# Substitutions in a minibinder against a putative addiction module antidote protein

Our target was the putative addiction module antidote protein from Desulfovibrio sp. An276.

Target sequence: MCKVMKQLAVLDMADLLENEEIMAGYLSEIVATGDSDLVLSAICDIVRAKGMAAIASEAGLSREALDAALSPGAPPDLALVLQLLRAFGLKLLVAPA

Starting binder sequence: MPPESRISNEELEEALDIALEQLEEASKSGDPDDFRAVRRAMFMLLIAAKHHPDLSPEVREMIEELRERYRAARAALAER

Every structure here is a computed model, and every binding outcome is a prediction drawn from those models, not a measurement.

## Ser5 to His and Ile47 to Phe

The mutant carrying Ser5 to His and Ile47 to Phe was predicted to have lower affinity than the parent sequence, our starting binder. Ser5, in a binder loop, had hydrogen-bonded to the target's Glu18, which histidine only grazed. On the binder's second helix, Ile47 had rested against the target's Ile22 and Gly25, and phenylalanine also reached Met13, Tyr26 and Glu29. But the pose shifted, and the binder's Arg6 lost its backbone hydrogen bond to Glu18. The ring's extra reach may have come at the expense of the loop's grip.

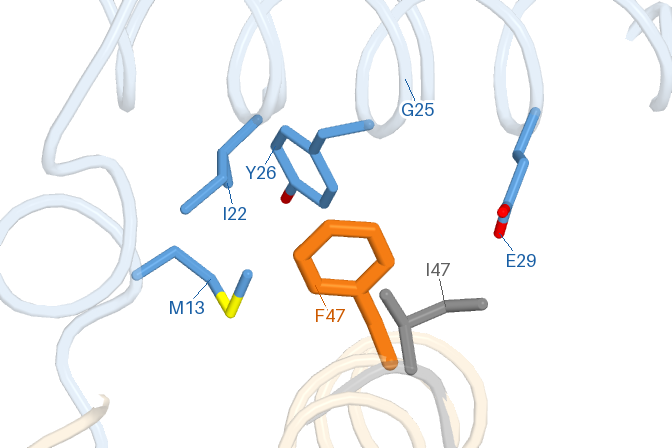
Ile47 to Phe near Ile22, Gly25 and Tyr26, with the old binder laid onto the new pose, the old side chain gray, the new one orange and target residues blue. Dashes in these pictures mark polar contacts in a single prediction; the text counts only contacts that most of the models share.

## Glu4 to Asp and Ser5 to Gly

Next we evaluated Glu4 to Asp with Ser5 to Gly, and the result was a far looser predicted binder than the parent sequence. Glu4 had only skimmed the target's Glu18 and Asn19, and the mutant could not be placed reliably. Glycine has no hydroxyl to offer Glu18 and makes a loop more flexible, either of which could have mattered.

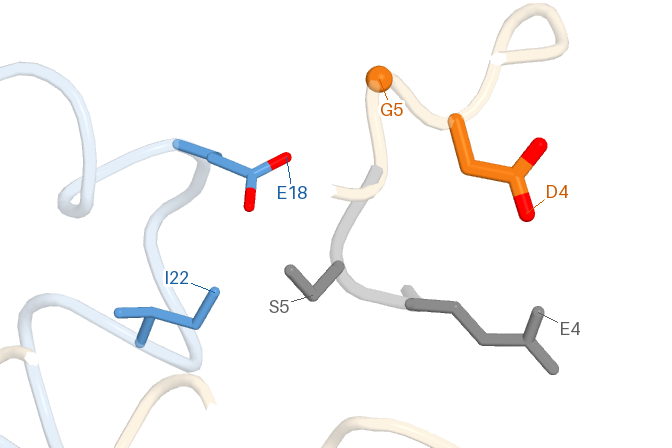
Glu4 to Asp and Ser5 to Gly near the target's Glu18 and Ile22, overlaid on the earlier pose.

## Ala41 to Asp and Leu45 to Phe

With Ala41 to Asp and Leu45 to Phe, predicted binding went down. On the second helix, Ala41 had sat against the target's Met13 and Leu45 against its Leu16. Aspartate hardly reached Met13, phenylalanine met Leu8 instead of Leu16, and the binder's Arg40 lost its packing against Tyr26, Leu38 and Ser41. A charge probably suited this greasy patch poorly, though the larger ring could have shared the blame.

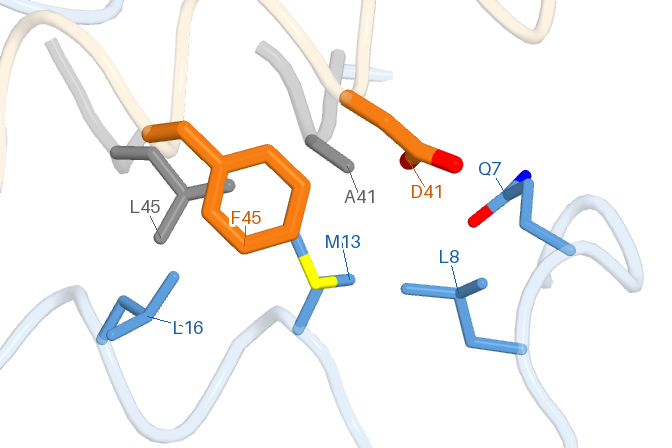
Ala41 to Asp and Leu45 to Phe beside the target's Leu8, Met13 and Leu16.

## Ile7 to Tyr and Leu45 to Ser

The pairing of Ile7 to Tyr with Leu45 to Ser was predicted to be affinity-lowering. The loop residue Ile7 had lain against the target's Leu16 and Glu18. Tyrosine kept Leu16, reached Leu11 and hydrogen-bonded to the backbone of Asp12, while serine made no lasting contact. The pose moved, and Arg6 again lost its bond to Glu18. The new hydrogen bond apparently could not make up for what was surrendered.

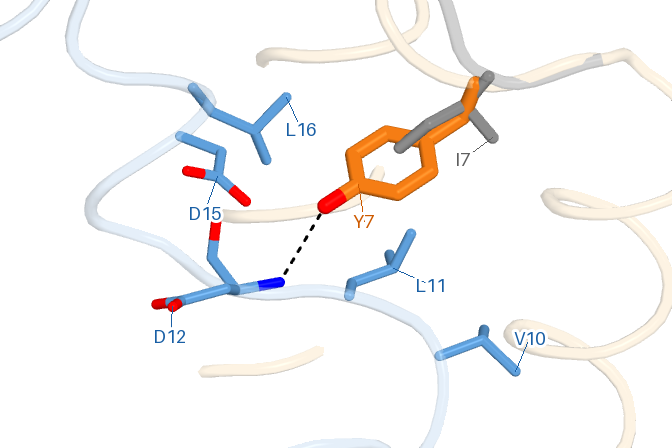
Ile7 to Tyr near the target's Leu11, Asp12 and Leu16, with the old binder laid onto the new pose.

## Arg39 to Trp and Arg40 to Asp

When we came to Arg39 to Trp with Arg40 to Asp, the modelled binder was far looser than the parent sequence. Both arginines sat on the second helix. Arg39 had leaned on the target's Thr33 and Leu38, while Arg40 lay along Tyr26, Leu38 and Ser41 and formed a salt bridge with Asp45. The mutant found no dependable pose. Arginine offers both a long stem for packing and a positive tip; aspartate has neither and would be expected to repel Asp45.

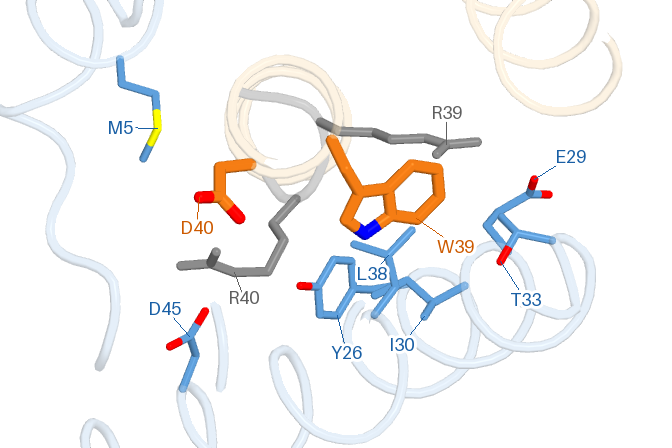
Arg39 to Trp and Arg40 to Asp with the target's Tyr26, Thr33, Leu38 and Asp45.

## Arg36 to Gln and Arg40 to Pro

For Arg36 to Gln with Arg40 to Pro, predicted binding fell steeply. The binder's Arg36 had formed salt bridges with the target's Asp35 and Asp37, so this mutant withdrew positive charge from those acids as well as from Asp45. Its placement was uncertain. Proline also lacks the backbone hydrogen that a helix needs, and may have distorted the binding face.

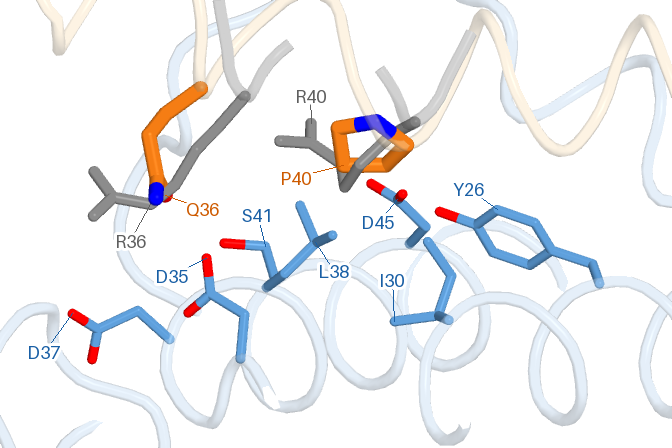
Arg36 to Gln and Arg40 to Pro near the target's Asp35, Asp37 and Asp45, overlaid on the earlier pose.

## Ala19 to Gly and Ile47 to Val

The mutant with Ala19 to Gly and Ile47 to Val was predicted to have sharply lower affinity. Ala19, on the binder's first helix, had just brushed the target's Met13, and Ile47 had covered Ile22 and Gly25. No trustworthy pose emerged to separate their effects. Valine merely trims a carbon, whereas glycine tends to destabilize helices, so the binder's own fold may have suffered.

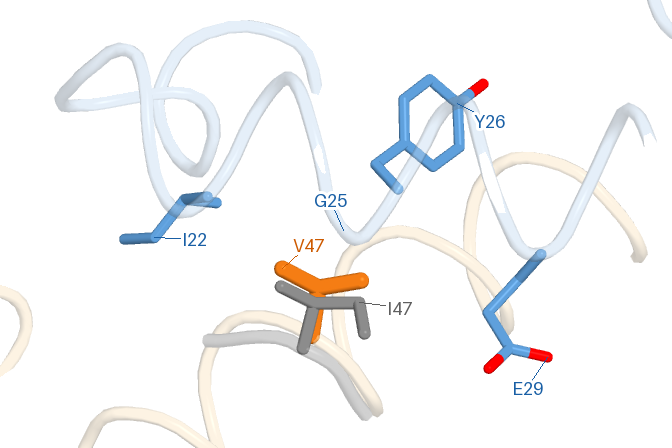
Ile47 to Val near the target's Ile22 and Gly25, overlaid on the earlier pose.

## Pro3 to Leu and Ala19 to Asp

We then examined Pro3 to Leu with Ala19 to Asp, and obtained a much looser predicted binder than the parent sequence. The loop residue Pro3 had only grazed the target's Asn19 and Glu21, Ala19 was similarly marginal, and the mutant had no reliable placement. The contacts did not explain the loss. Perhaps the first helix needed alanine, which favors helices more than aspartate or glycine does.

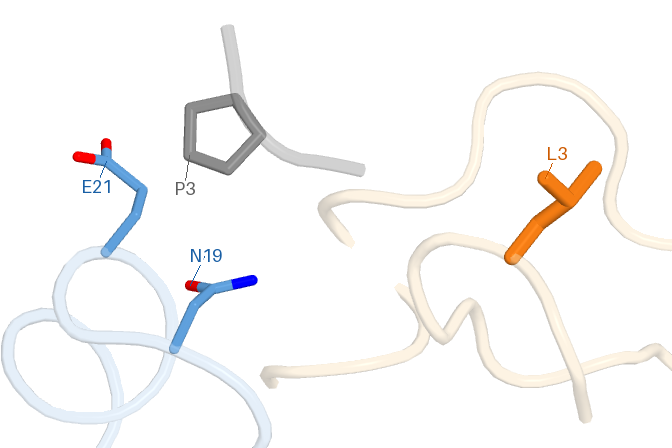
Pro3 to Leu near the target's Asn19 and Glu21, overlaid on the earlier pose.

## Asp34 to Glu and Arg40 to Glu

With Asp34 to Glu and Arg40 to Glu, predicted binding dropped a long way. Asp34, on the second helix, had made no persistent target contact, and its substitution preserved the charge. The model could not settle on a pose, and the likelier cause was position 40, where an acid replaced the salt-bridge partner of the target's Asp45.

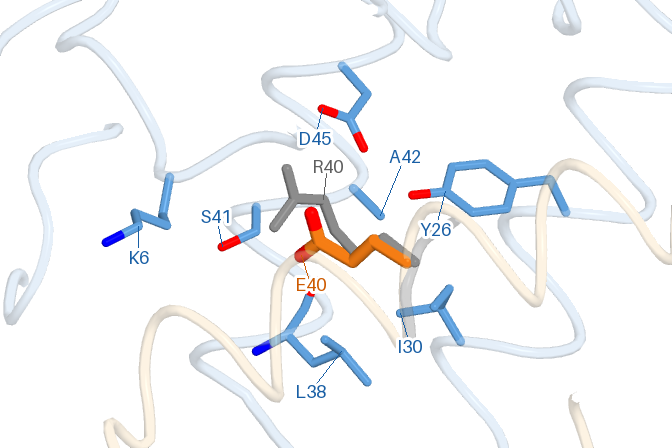
Arg40 to Glu near the target's Tyr26, Leu38 and Asp45, overlaid on the earlier pose.

## Ser5 to Tyr and Phe43 to Gln

Ser5 to Tyr together with Phe43 to Gln came out as affinity-lowering in the prediction. Phe43, on the second helix, had spread across the target's Tyr26, Glu29, Ile30 and Thr33. Polar glutamine would presumably cover that surface less well, but the serine that bonded to Glu18 was gone too. Without a credible pose, we could not apportion the loss.

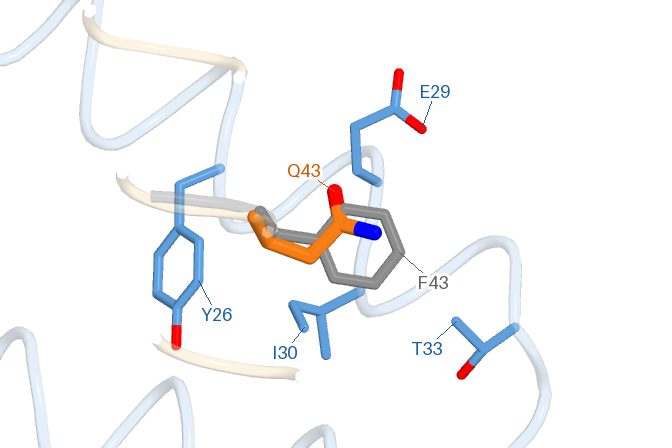
Phe43 to Gln near the target's Tyr26, Glu29, Ile30 and Thr33, overlaid on the earlier pose.

## Ala41 to Met and Ile47 to Leu

Ala41 to Met with Ile47 to Leu gave a binder predicted to be about as tight as the parent sequence. Methionine kept alanine's contact with the target's Met13, and leucine stayed on Gly25 while exchanging Ile22 for Tyr26. Both positions seemed able to accept another nonpolar, non-aromatic side chain. With nothing gained overall, we kept the parent sequence.

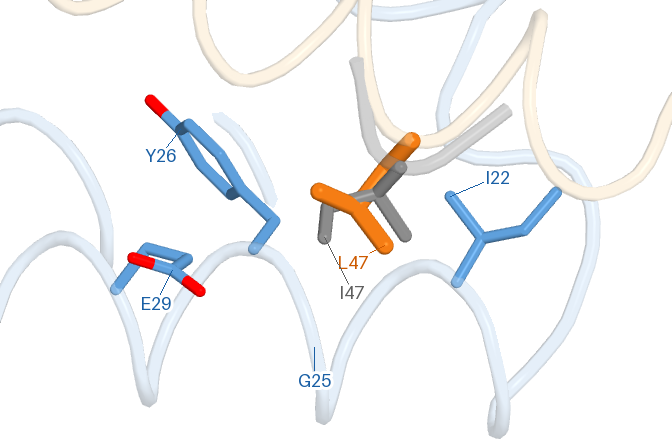
Ile47 to Leu beside the target's Ile22, Gly25 and Tyr26.

## Ala19 to Arg and Phe43 to Leu

For Ala19 to Arg with Phe43 to Leu, predicted binding stayed about where it was. Arginine made no sustained target contact, but like alanine it is comfortable in a helix. Leucine held the target's Glu29 and Ile30 while letting go of Tyr26 and Thr33, and the binder's Ile47 picked up Glu29. This suggested that position 43 needed hydrophobic cover more than a ring. Neither substitution was carried forward.

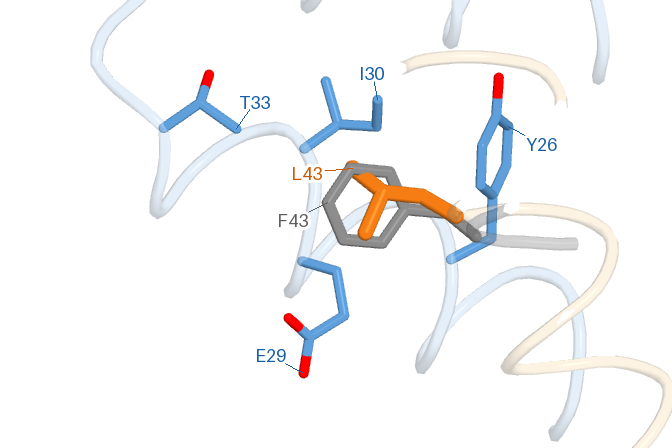
Phe43 to Leu beside the target's Tyr26, Glu29, Ile30 and Thr33.

## Met44 to Leu and Ala48 to Ile

The mutant carrying Met44 to Leu and Ala48 to Ile was predicted to have higher affinity. At the heart of the second helix's binding face, leucine preserved methionine's contacts with the target's Met13, Leu16, Leu17 and Tyr26, giving up only Asp45. Ala48 had made no lasting contact, whereas isoleucine reached Leu16 and Ile22. The binder's Leu45 came off Leu16, but the pair plausibly filled this hydrophobic patch more snugly. This mutant became the parent sequence.

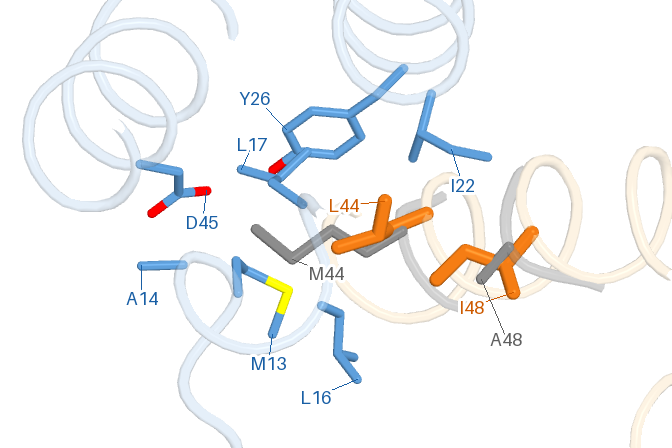
Met44 to Leu and Ala48 to Ile among the target's Met13, Leu16, Leu17, Ile22 and Tyr26.

## Ala41 to His and Leu55 to Val

Next came Ala41 to His with Leu55 to Val, which gave a looser predicted binder than the new parent sequence. Histidine kept alanine's contact with the target's Met13 and added Leu11, while position 55, in a binder loop, stayed clear of the target with either residue. The contacts alone did not account for the decline, although a polar ring may have been costly to bury there.

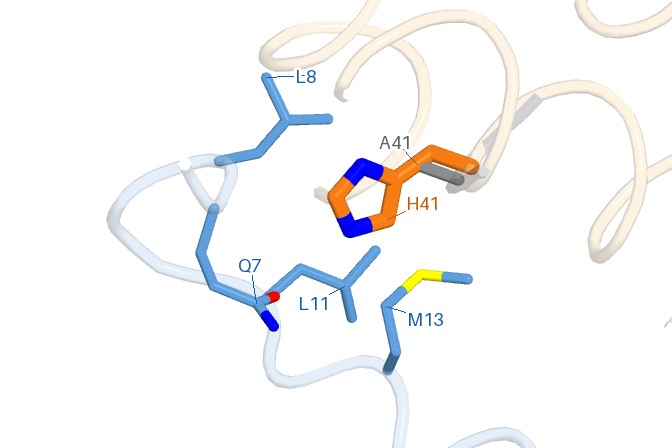
Ala41 to His beside the target's Leu11 and Met13.

## Asp34 to Leu and Ile47 to Val

With Asp34 to Leu and Ile47 to Val, predicted binding went up. Leucine lightly brushed the target's Lys6 and Leu8, where aspartate had made no stable contact. Valine retained Ile22 and Gly25 but released Glu29, which now formed a salt bridge with the binder's Lys50. That pairing may have helped, and we carried both substitutions forward. Notice that this valine had appeared earlier alongside Ala19 to Gly, which made glycine the stronger suspect in that loss, although the parent sequence had changed since.

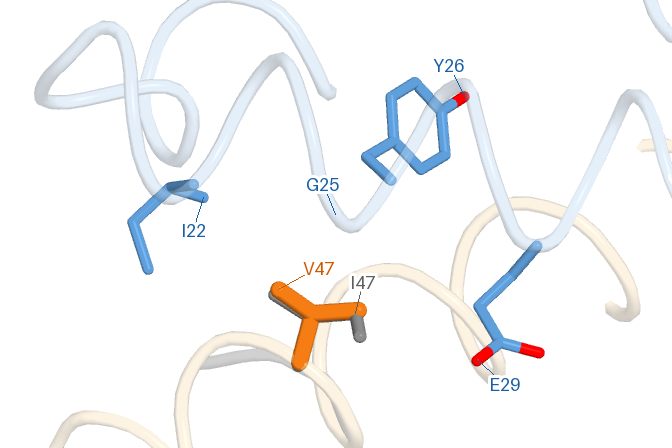
Ile47 to Val beside the target's Ile22, Gly25 and Glu29.

## Asp33 to Glu and Ala37 to Val

The combination of Asp33 to Glu and Ala37 to Val was predicted to be affinity-enhancing. Both sat early in the second helix. Glutamate gave up aspartate's contact with the target's Lys6, and valine traded alanine's contact with Leu8 for glancing ones with Val10, Leu11 and Met13. The gains appeared elsewhere: the binder's Ala15 met Leu16, and its His52 and the backbone of Ile7 hydrogen-bonded to Glu18. The benefit therefore seemed indirect, and this mutant became the parent sequence.

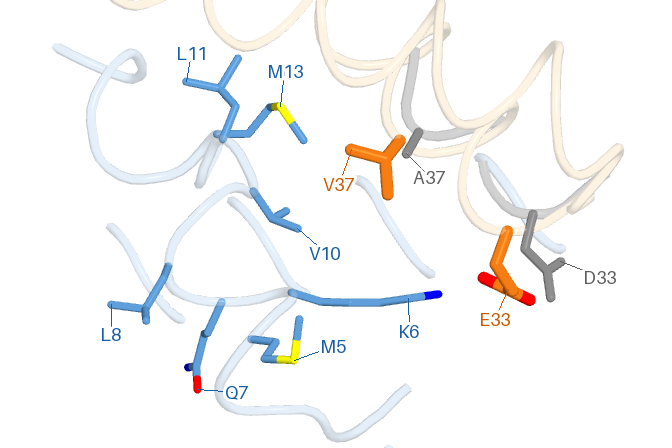
Asp33 to Glu and Ala37 to Val near the target's Lys6, Leu8, Val10, Leu11 and Met13.

## Ala15 to Leu and Ala41 to His

We evaluated Ala15 to Leu with Ala41 to His, and the modelled binder was far looser than the parent sequence. On the first helix, leucine added the target's Leu11 to alanine's contact with Leu16. Histidine pressed against Leu11 and Met13, which Ala41 had by now only skimmed. Yet Ile7 and His52 both lost their hydrogen bonds to Glu18. The added bulk may have wedged the partners apart enough to break them.

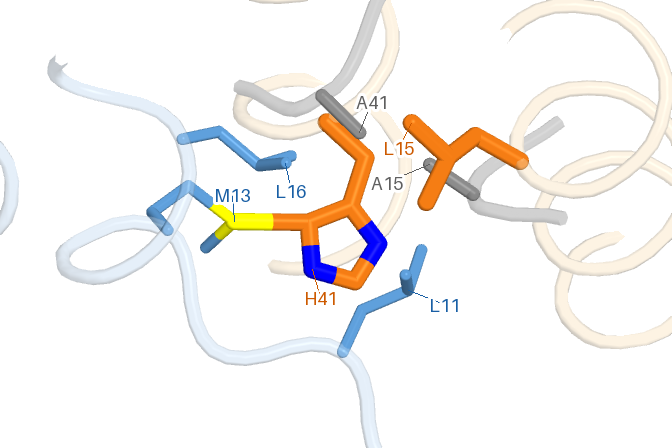
Ala15 to Leu and Ala41 to His with the target's Leu11, Met13 and Leu16.

## Arg40 to Phe and His52 to Asn

For Arg40 to Phe with His52 to Asn, predicted binding went down sharply. In this parent sequence, Arg40 lay against the target's Met13, Tyr26, Leu38 and Ser41, hydrogen-bonded to Tyr26 and paired with Asp45. Phenylalanine could supply neither polar interaction, and asparagine may not have reached Glu18 from the loop as His52 had. The mutant's pose remained unresolved.

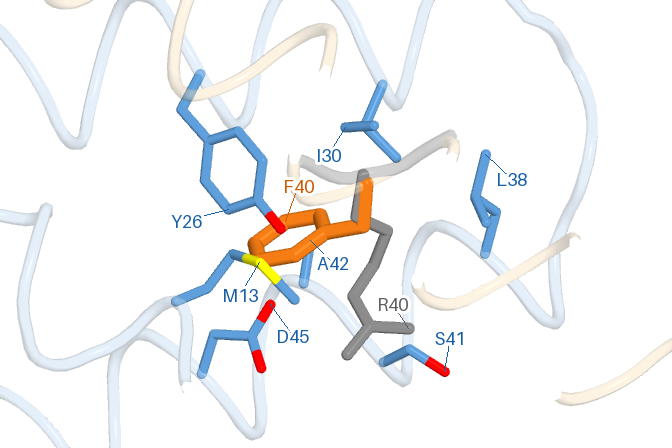
Arg40 to Phe near the target's Tyr26, Leu38 and Asp45, overlaid on the earlier pose.

## Arg40 to Met and His52 to Thr

The mutant with Arg40 to Met and His52 to Thr was predicted to have much lower affinity. Methionine still touched the target's Tyr26 and Asp45, but without arginine's hydrogen bond or salt bridge. Threonine lost histidine's hold on Glu18, and the pose shifted. A long nonpolar side chain apparently could not compensate when both polar anchors were removed together.

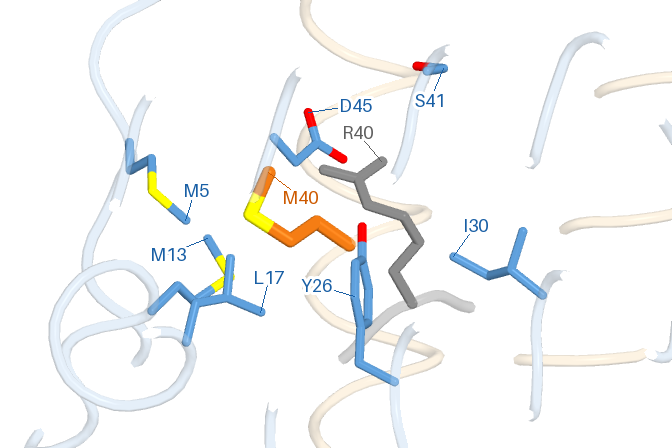
Arg40 to Met beside the target's Met13, Tyr26 and Asp45.

## What this target wanted from a binder

The best design carried Asp33 to Glu, Asp34 to Leu, Ala37 to Val, Met44 to Leu, Ile47 to Val and Ala48 to Ile. It was predicted to bind far better than the starting binder, and its interface was modelled with confidence.

Final binder sequence: MPPESRISNEELEEALDIALEQLEEASKSGDPELFRVVRRAMFLLLVIAKHHPDLSPEVREMIEELRERYRAARAALAER

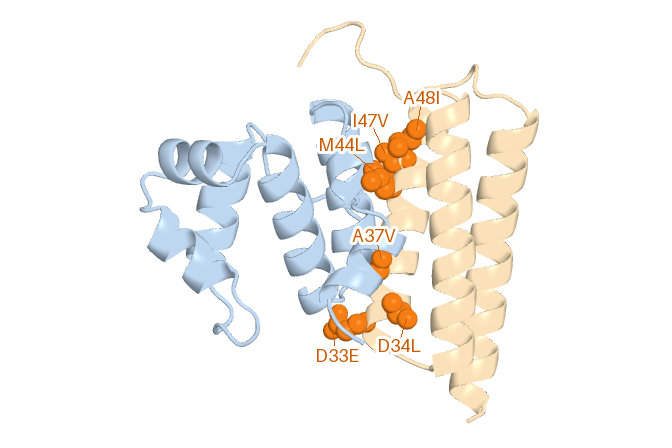
The whole final complex, with the target pale blue, the binder pale orange and side chains that differ from the start as orange spheres.

So what did the predictions favor? First, a hydrophobic face on the binder's second helix. Leu44 met the target's Met13, Leu16, Leu17 and Tyr26, while Val47 and Ile48 gathered around Ile22 alongside His51. Phe43 covered Glu29, Ile30 and Thr33, and leucine appeared tolerable in its place. Position 47 suited aliphatic side chains, with valine retained.

Second, they favored polar anchors facing the target's acids. The binder's Arg40 paired with Asp45, its Arg39 paired with Asp35, and its His52 and Ile7 backbone held Glu18. Every mutant that replaced Arg40 fared far worse, making it the clearest residue to keep, although each also carried a second substitution.

Finally, they favored keeping alanine at binder positions 15 and 41, though methionine was tolerated at 41. With the same caution about paired substitutions, the choices to avoid were aspartate or histidine at 41, glycine or aspartate at 19, glutamine at 43, phenylalanine at 47 and replacements for Ser5 or Leu45. Added bulk was a poor predicted trade whenever it came with the loss of hydrogen bonds to the target's Glu18.